# Designing an antibody Fv against a LysR family protein

The target is a regulatory helix-turn-helix LysR family protein from Pseudomonadota.

Target sequence: MDRPDAMTVLLAAVDNGSLSAASRQLSIPLVTVSRRVSELEEHLKIRLLLRGNRKLVLTDAGRAYVAACRRIMVDIAEAGVDPCI

Starting Fv, numbered sequentially along each chain: VH: QVQLVQSGAEVKKPGSSVKVSCKASGGSFSDFLISWVRQAPGQGLEWMGGIDTIMGTANYAQKFQGRVTITADESTSTAYMELSSLRSEDTAVYYCARGPSDDDDDDYLDIETLYIWGQGTTVTVSS VL: QSALTQPASVSASPGQSITISCTGTSSDFGYYNYVSWYQQHPGKAPKLLIFDVKRRPSGVSHRFSGSKSGNTASLTISGLQAEDEADYYCASDASELSRVFGTGTKVTVL

Predicted complex (target, then binder):
Amino acid sequence: MDRPDAMTVLLAAVDNGSLSAASRQLSIPLVTVSRRVSELEEHLKIRLLLRGNRKLVLTDAGRAYVAACRRIMVDIAEAGVDPCI
Amino acid sequence: QVQLVQSGAEVKKPGSSVKVSCKASGGSFSDFLISWVRQAPGQGLEWMGGIDTIMGTANYAQKFQGRVTITADESTSTAYMELSSLRSEDTAVYYCARGPSDDDDDDYLDIETLYIWGQGTTVTVSS
Amino acid sequence: QSALTQPASVSASPGQSITISCTGTSSDFGYYNYVSWYQQHPGKAPKLLIFDVKRRPSGVSHRFSGSKSGNTASLTISGLQAEDEADYYCASDASELSRVFGTGTKVTVL
């Protein structure tokens, strides 16, 4: 699994408030956006997103993971390199 | 809530093609999946393929690969399914169905669920 | 490309409860666990009853409930009514960009 791609998709969904908005921002098919998030959850063996009523909602683990992802993405940008798998 | 209205019934000869339309109304066309499902007389539901209304990316069930083409026209809020090289066993009701939209009241995380269905289009293939 | 297995028919009297099974292999359900159920009255389009295994969309009666254990999903209709007489289909996500329906179950209200 390409972890940096999945992290990027997750952050876009969180930042834009929906999977469809992430799809538009990243120019990635909606099915691919949805599947990348699900594949990340499977790899981590935890649920990151709640099955909410109307809006994208993070679990407690999801909030912690997103915070970690943001730190990782900042560090990669400051190093001037593409993320490693 | 975005609803789907399909084109009318078709009678076709073997070897010809049919193109069924599925028009979205009552909202944005640009934030859900459209799927195509058919049902032969007295039979169950069969998924044929779908299209992403955001990117215009289509995908197809292996059984139909090479015979089906699914497209979408954002300017008219209409999706199309074209089935070529028709045979008598292609006689069926053809449905379009959409996944959740950001504007729906229900959980949109399950984007592949078929939330809203068109009324169906009967295609009869006979000589 | 296999269909999920459902009983061909189930019948019961008004007021009783029924359960419809939907069985696949582990690859039919995978990690995604997206199972949905559809009701179809004769001559009508299918209607979503249950998504994400057990969630009901707005407007669907609490008499309909879903569950899953292992490779078998179940739809339960409690307090059976005449209008529940219809065909019922499960569906799951078998692989990326693919969807599989169950074989369908005809419910008869006696």

The structures and binding effects described here, however plausible, are computed rather than measured.

## Trial 1: heavy-chain p.Leu33Phe and p.Asp52Phe, light-chain p.Tyr32Asp

Q: Are these substitutions predicted to improve binding?

A: No, they make it much worse, and no reliable pose emerges. In the parent sequence, heavy-chain Leu33 (CDR-H1) touches target Leu30 and Val31, heavy-chain Asp52 (CDR-H2) hydrogen-bonds to target Leu30's backbone, and light-chain Tyr32 (CDR-L1) meets target Arg35 and Ser38. Phenylalanine cannot supply that bond, and two new rings may crowd the site. The parent sequence stays.

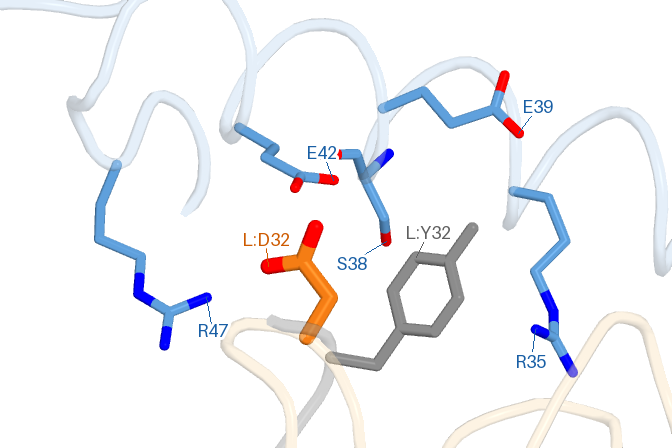
Light-chain p.Tyr32Asp is overlaid on the earlier pose near target Arg35 and Ser38, with the old side chain gray, the new one orange and target residues blue. Dashes in these pictures mark polar contacts in a single prediction; some don't hold up in repeat predictions, and the text doesn't count them.

## Trial 2: heavy-chain p.Asp102Asn and p.Asp107Glu

Q: What affinity change is expected?

A: An increase. In CDR-H3, residue 102 trades hydrogen bonds with target Ser18 and Ser20 for backbone bonds with target Arg54 and Lys55, while residue 107 moves from target Arg51 to Leu50. Heavy-chain Asp31 also gains a salt bridge to target Arg24. A better-seated loop may explain the gain. Both substitutions enter the parent sequence.

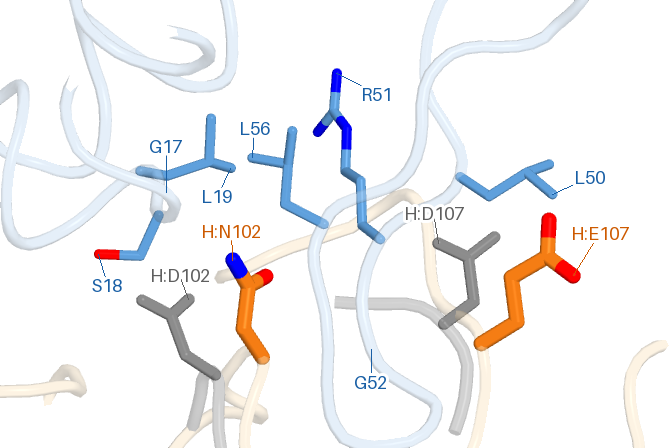
Heavy-chain p.Asp102Asn and p.Asp107Glu appear near target Ser18, Leu50 and Arg51, with the old binder overlaid on the new pose.

## Trial 3: heavy-chain p.Leu114Met, light-chain p.Asp93Pro and p.Leu97Gly

Q: True or false: predicted binding changes very little.

A: False; it improves greatly, and the pose shifts. In CDR-L3, Leu97 rests on target Val31, whereas Gly97 offers a backbone hydrogen bond to target Arg35. Pro93 grazes that arginine, where Asp93 has no steady contact by this stage. Heavy-chain residue 114 (CDR-H3) has none in either form. Glycine and proline may reshape CDR-L3 around the arginine. All three are carried forward.

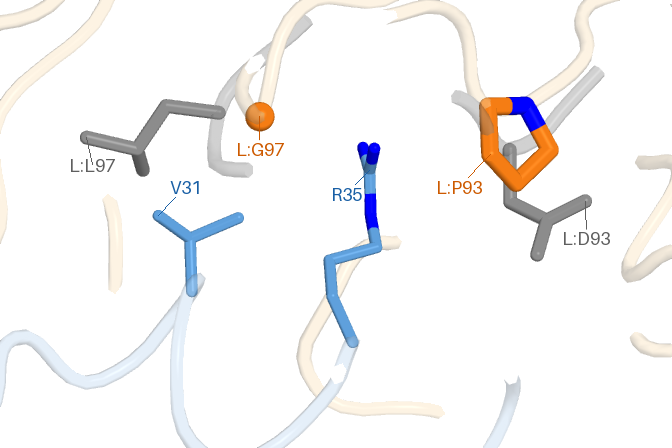
Light-chain p.Leu97Gly and p.Asp93Pro appear beside target Val31 and Arg35, with the old binder overlaid on the new pose.

## Trial 4: heavy-chain p.Asp31Gln, light-chain p.Tyr34Gln

Q: Is predicted affinity left intact?

A: No, it drops sharply as the pose shifts. Neutral glutamine at heavy-chain 31 (CDR-H1) forfeits the salt bridge to target Arg24. Light-chain Tyr34 (CDR-L1) lies against target Ser38, Arg47 and Arg51 and hydrogen-bonds to target Glu41 and Arg47; glutamine bonds only to target Ser38. Both are discarded.

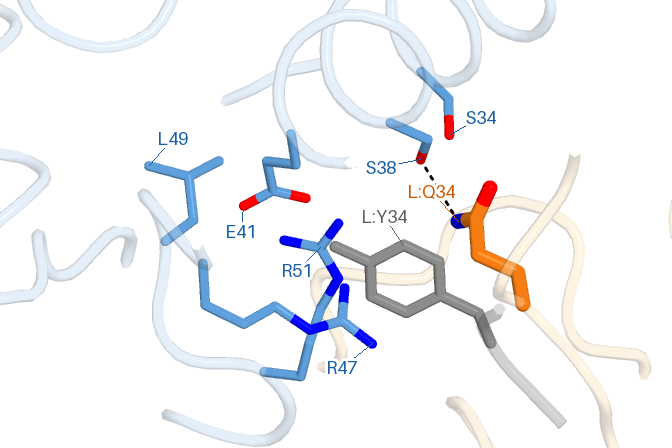
Light-chain p.Tyr34Gln is shown with target Ser38, Glu41, Arg47 and Arg51.

## Trial 5: heavy-chain p.Asp52Gly and p.Glu107Tyr, light-chain p.Tyr31Asn

Q: True or false: these substitutions would cost some predicted binding.

A: True, much is lost, and the pose is uncertain. They remove the heavy-chain side chains that bond to target Leu30's backbone and pair with target Lys55, plus a CDR-L1 ring resting on target Lys45. Any of these losses could matter. None is kept.

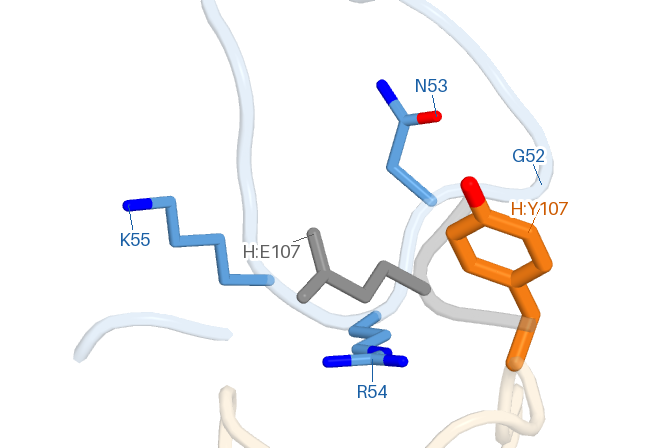
Heavy-chain p.Glu107Tyr is shown near target Arg54 and Lys55.

## Trial 6: heavy-chain p.Phe32Asp and p.Ile111Leu

Q: Does this pair improve modelled binding?

A: No, it makes binding far worse. CDR-H1 residue 32, which only brushes target Leu30 as phenylalanine, gains a salt bridge to target Arg54. In CDR-H3, Leu111 keeps isoleucine's contacts with target Leu19 and Leu30 but loses target Ser34, Asn53 and the backbone bond to Arg51. Side-chain branching may matter here. The parent sequence stands.

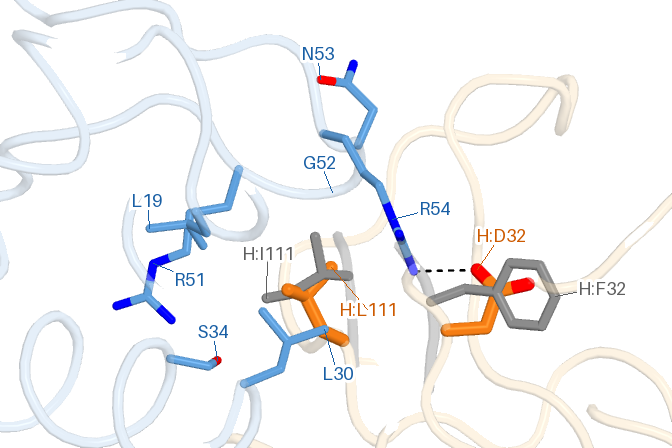
Heavy-chain p.Ile111Leu and p.Phe32Asp are shown with target Leu19, Leu30 and Arg54.

## Trial 7: heavy-chain p.Ile54Tyr and p.Asn102Tyr

Q: What is the expected affinity change?

A: A large decrease. Ile54 (CDR-H2) nestles among target Ser20, Ser23, Arg24 and Leu30; tyrosine, perhaps too bulky, reaches only Arg24. Heavy-chain Asn102 now merely skims target Asn53 and Arg54. Tyrosine there adds contacts, including target Ser18, but the pose shifts and CDR-H3 loses bonds to target Arg51. Neither is retained.

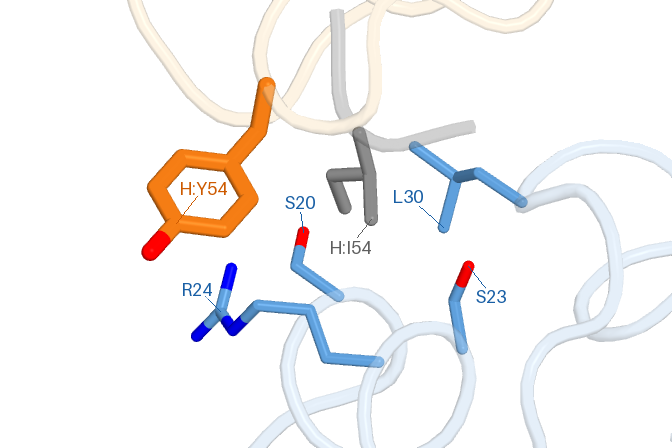
Heavy-chain p.Ile54Tyr is shown with target Ser20, Ser23, Arg24 and Leu30.

## Trial 8: heavy-chain p.Ile54Gly and p.Glu107Asp

Q: True or false: computed binding hardly changes.

A: False; it deteriorates greatly, in a shifted pose. Gly54 has no side chain to fill isoleucine's niche. Asp107 touches target Arg51 instead of pairing with target Lys55, possibly because it is shorter than glutamate. The parent sequence is unchanged.

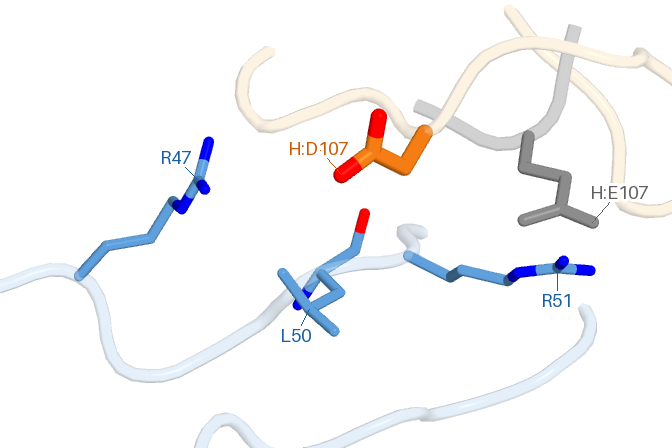
Heavy-chain p.Glu107Asp appears near target Leu50 and Arg51, with the old binder overlaid on the new pose.

## Trial 9: heavy-chain p.Asn102Ile, light-chain p.Tyr34Leu and p.Ser98Ile

Q: Does predicted affinity stay intact?

A: No, it falls steeply. Light-chain Leu34 lacks tyrosine's ring and hydroxyl and only grazes target Ser38, a plausible cause. Heavy-chain residue 102 remains marginal, and light-chain residue 98 (CDR-L3) keeps its backbone bond to target Arg35. All three are dropped.

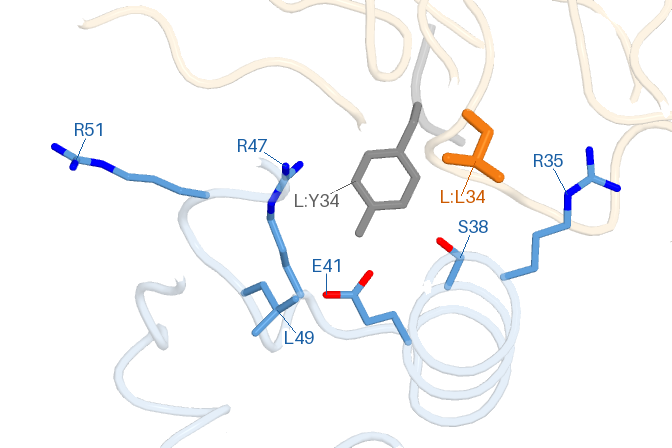
Light-chain p.Tyr34Leu is shown with target Ser38, Glu41 and Arg47.

## Trial 10: heavy-chain p.Glu112Leu, light-chain p.Gly97Tyr

Q: True or false: this pair is expected to cost binding.

A: True, a great deal, and no dependable pose results. Heavy-chain Glu112 (CDR-H3) forms salt bridges with target Arg35 and Arg51 and hydrogen-bonds to target Ser34, which leucine's side chain cannot do. Tyrosine may also hinder CDR-L3's backbone approach to target Arg35. Neither is adopted.

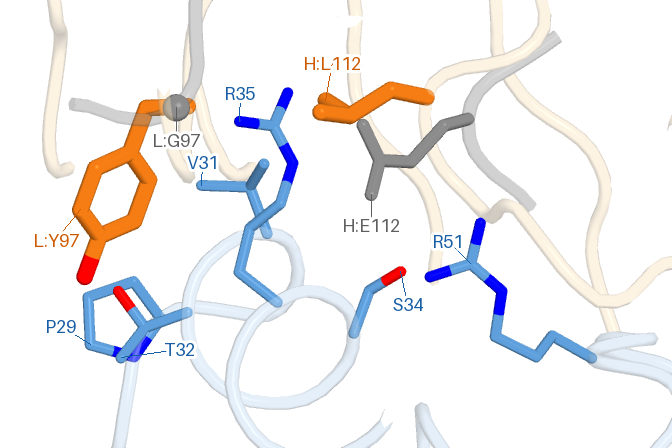
Heavy-chain p.Glu112Leu and light-chain p.Gly97Tyr are overlaid on the earlier pose near target Ser34, Arg35 and Arg51.

## Trial 11: heavy-chain p.Phe32Leu, p.Asn102Asp and p.Asp110Gly

Q: Is binding predicted to improve?

A: No, it becomes much worse, and the pose moves. Leu32 still brushes target Leu30, and Asp102 regains its hydrogen bond to target Ser18. Gly110, however, removes a CDR-H3 salt bridge to target Arg51, which may outweigh that gain. The parent sequence stays.

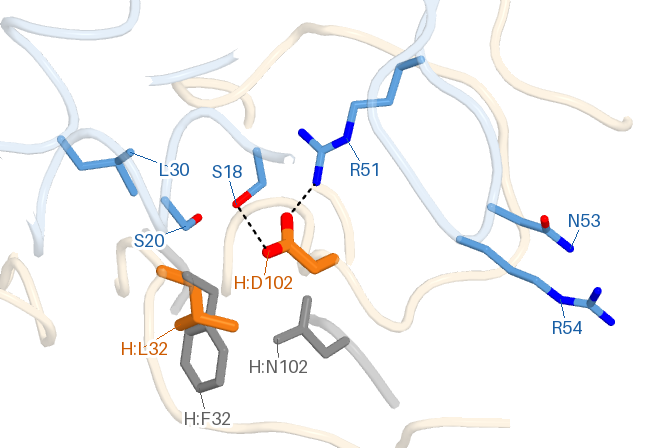
Heavy-chain p.Asn102Asp and p.Phe32Leu are shown with target Ser18 and Leu30.

## Trial 12: light-chain p.Tyr32Ser and p.Tyr34Trp

Q: What affinity change is expected here?

A: A decrease. Tyr32 now lies along target Lys45, Ile46 and Arg47 and bonds through its backbone to target Glu42; little serine scarcely reaches Glu42. Trp34 keeps contact with target Ser38 and Arg51 but loses tyrosine's hydrogen bonds, suggesting a ring alone is insufficient. Both are set aside.

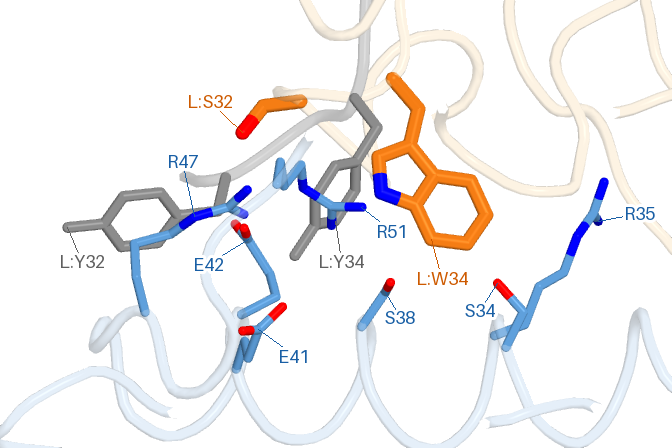
Light-chain p.Tyr34Trp and p.Tyr32Ser are shown with target Ser38, Glu42 and Arg51.

## Trial 13: heavy-chain p.Ile54Thr and p.Met55Tyr, light-chain p.Ser98Tyr

Q: True or false: modelled binding changes very little.

A: False; it deteriorates severely, with no trustworthy pose. Threonine makes heavy-chain 54 smaller and more polar, while a rigid ring replaces the flexible Met55 (CDR-H2) lying over target Ser27, Ile28 and Pro29. Light-chain Tyr98 adds bulk near target Arg35. Poorer fit is plausible, and none is kept.

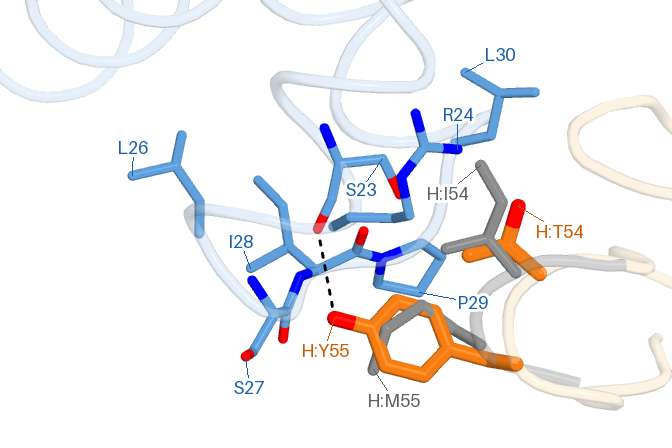
Heavy-chain p.Met55Tyr and p.Ile54Thr are shown with target Arg24, Ser27, Ile28 and Pro29.

## Trial 14: heavy-chain p.Asp104Thr and p.Glu112Lys, light-chain p.Ser98Asn

Q: Is computed affinity left intact?

A: No, it plunges, and the pose cannot be assigned confidently. In the parent sequence, heavy-chain Asp104 (CDR-H3) and light-chain Ser98 make backbone bonds to target Arg54 and Arg35, respectively. Heavy-chain Lys112 reverses a charge that pairs with two target arginines, so repulsion is a likely contributor. All are discarded.

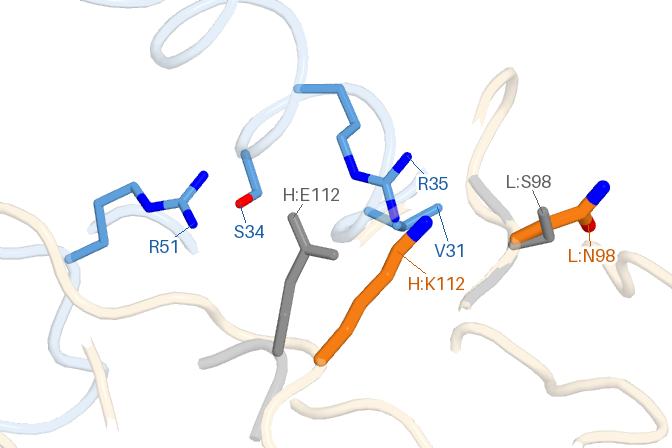
Heavy-chain p.Glu112Lys and light-chain p.Ser98Asn are overlaid on the earlier pose near target Arg35 and Arg51.

## Trial 15: heavy-chain p.Ile54Ala, light-chain p.Gly30Asn

Q: True or false: this pair would cost predicted binding.

A: True, much is lost. Light-chain Asn30 (CDR-L1) touches target Glu42 more fully than glycine does. Heavy-chain Ala54, though, loses target Leu30 and barely reaches target Ser20, Ser23 and Arg24, probably leaving the niche underfilled. The parent sequence stands.

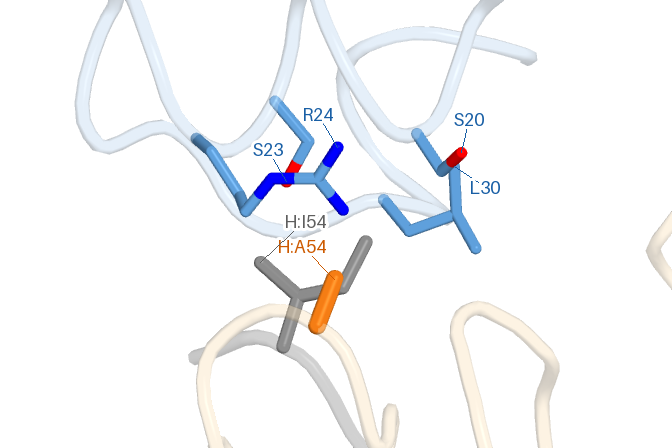
Heavy-chain p.Ile54Ala is shown with target Ser20, Ser23, Arg24 and Leu30.

## Trial 16: heavy-chain p.Phe32Glu, light-chain p.Ser98Arg

Q: Do these substitutions improve predicted binding?

A: No, they make it worse. Heavy-chain Glu32 loses a faint contact with target Leu30, and light-chain Arg98 preserves the backbone bond to target Arg35. CDR-H3 loses bonds to target Arg51 and Ser34, which these local changes do not readily explain. Neither is retained.

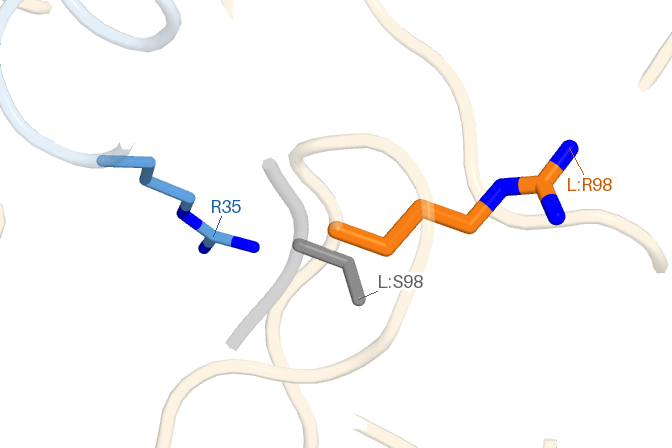
Light-chain p.Ser98Arg is shown beside target Arg35.

## Trial 17: heavy-chain p.Tyr108Ile, light-chain p.Asp52Asn

Q: What is the expected change in affinity?

A: A decrease. Heavy-chain Tyr108 (CDR-H3) rests on target Lys55 and Val57, whereas isoleucine only skims target Arg51, Gly52 and Asn53. Neutralizing light-chain Asp52 (CDR-L2) removes its salt bridge to target Arg47. Either loss could contribute, and both substitutions are dropped.

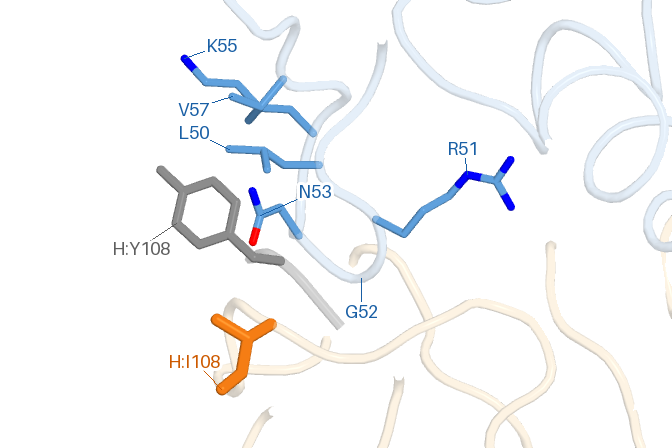
Heavy-chain p.Tyr108Ile is shown with target Arg51, Lys55 and Val57.

## What this target wants from a binder

The best design comes from trial 3 and carries heavy-chain p.Asp102Asn, p.Asp107Glu and p.Leu114Met with light-chain p.Asp93Pro and p.Leu97Gly. It is predicted to bind far better than the starting Fv, with moderate confidence in its interface.

Final sequence: VH: QVQLVQSGAEVKKPGSSVKVSCKASGGSFSDFLISWVRQAPGQGLEWMGGIDTIMGTANYAQKFQGRVTITADESTSTAYMELSSLRSEDTAVYYCARGPSNDDDDEYLDIETMYIWGQGTTVTVSS VL: QSALTQPASVSASPGQSITISCTGTSSDFGYYNYVSWYQQHPGKAPKLLIFDVKRRPSGVSHRFSGSKSGNTASLTISGLQAEDEADYYCASPASEGSRVFGTGTKVTVL

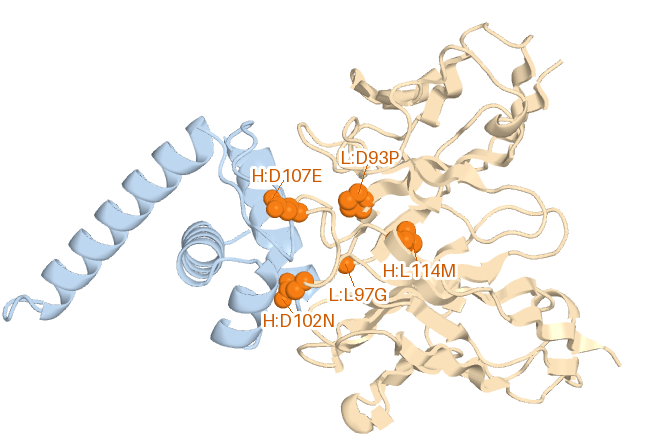
The final complex shows the target in pale blue and the binder in pale orange, with side chains that differ from the start as orange spheres.

Every trial combines substitutions, so preferences at single positions are inferences. The predictions favor acidic side chains facing the target's basic ones: heavy-chain Asp31 for target Arg24, Glu107 for target Lys55, Asp110 for target Arg51 and Glu112 for target Arg35 and Arg51, plus light-chain Asp52 for target Arg47.

Around target Leu30 and its neighbors, they favor closely fitting aliphatic side chains at heavy-chain Leu33, Ile54, Met55 and Ile111, with heavy-chain Asp52 bonding to the target backbone. Tyrosines suit light-chain 31, 32 and 34 along target residues 38 to 51, and heavy-chain 108 over target Val57. In CDR-L3, Pro93 and Gly97 accompany a loop that holds target Arg35 through its backbone.

The predictions argue against removing or reversing those charges, shrinking or enlarging heavy-chain Ile54, and replacing the tyrosines. A new contact does not guarantee better modelled binding, especially when CDR-H3 loses its hold on target Arg51 and Ser34.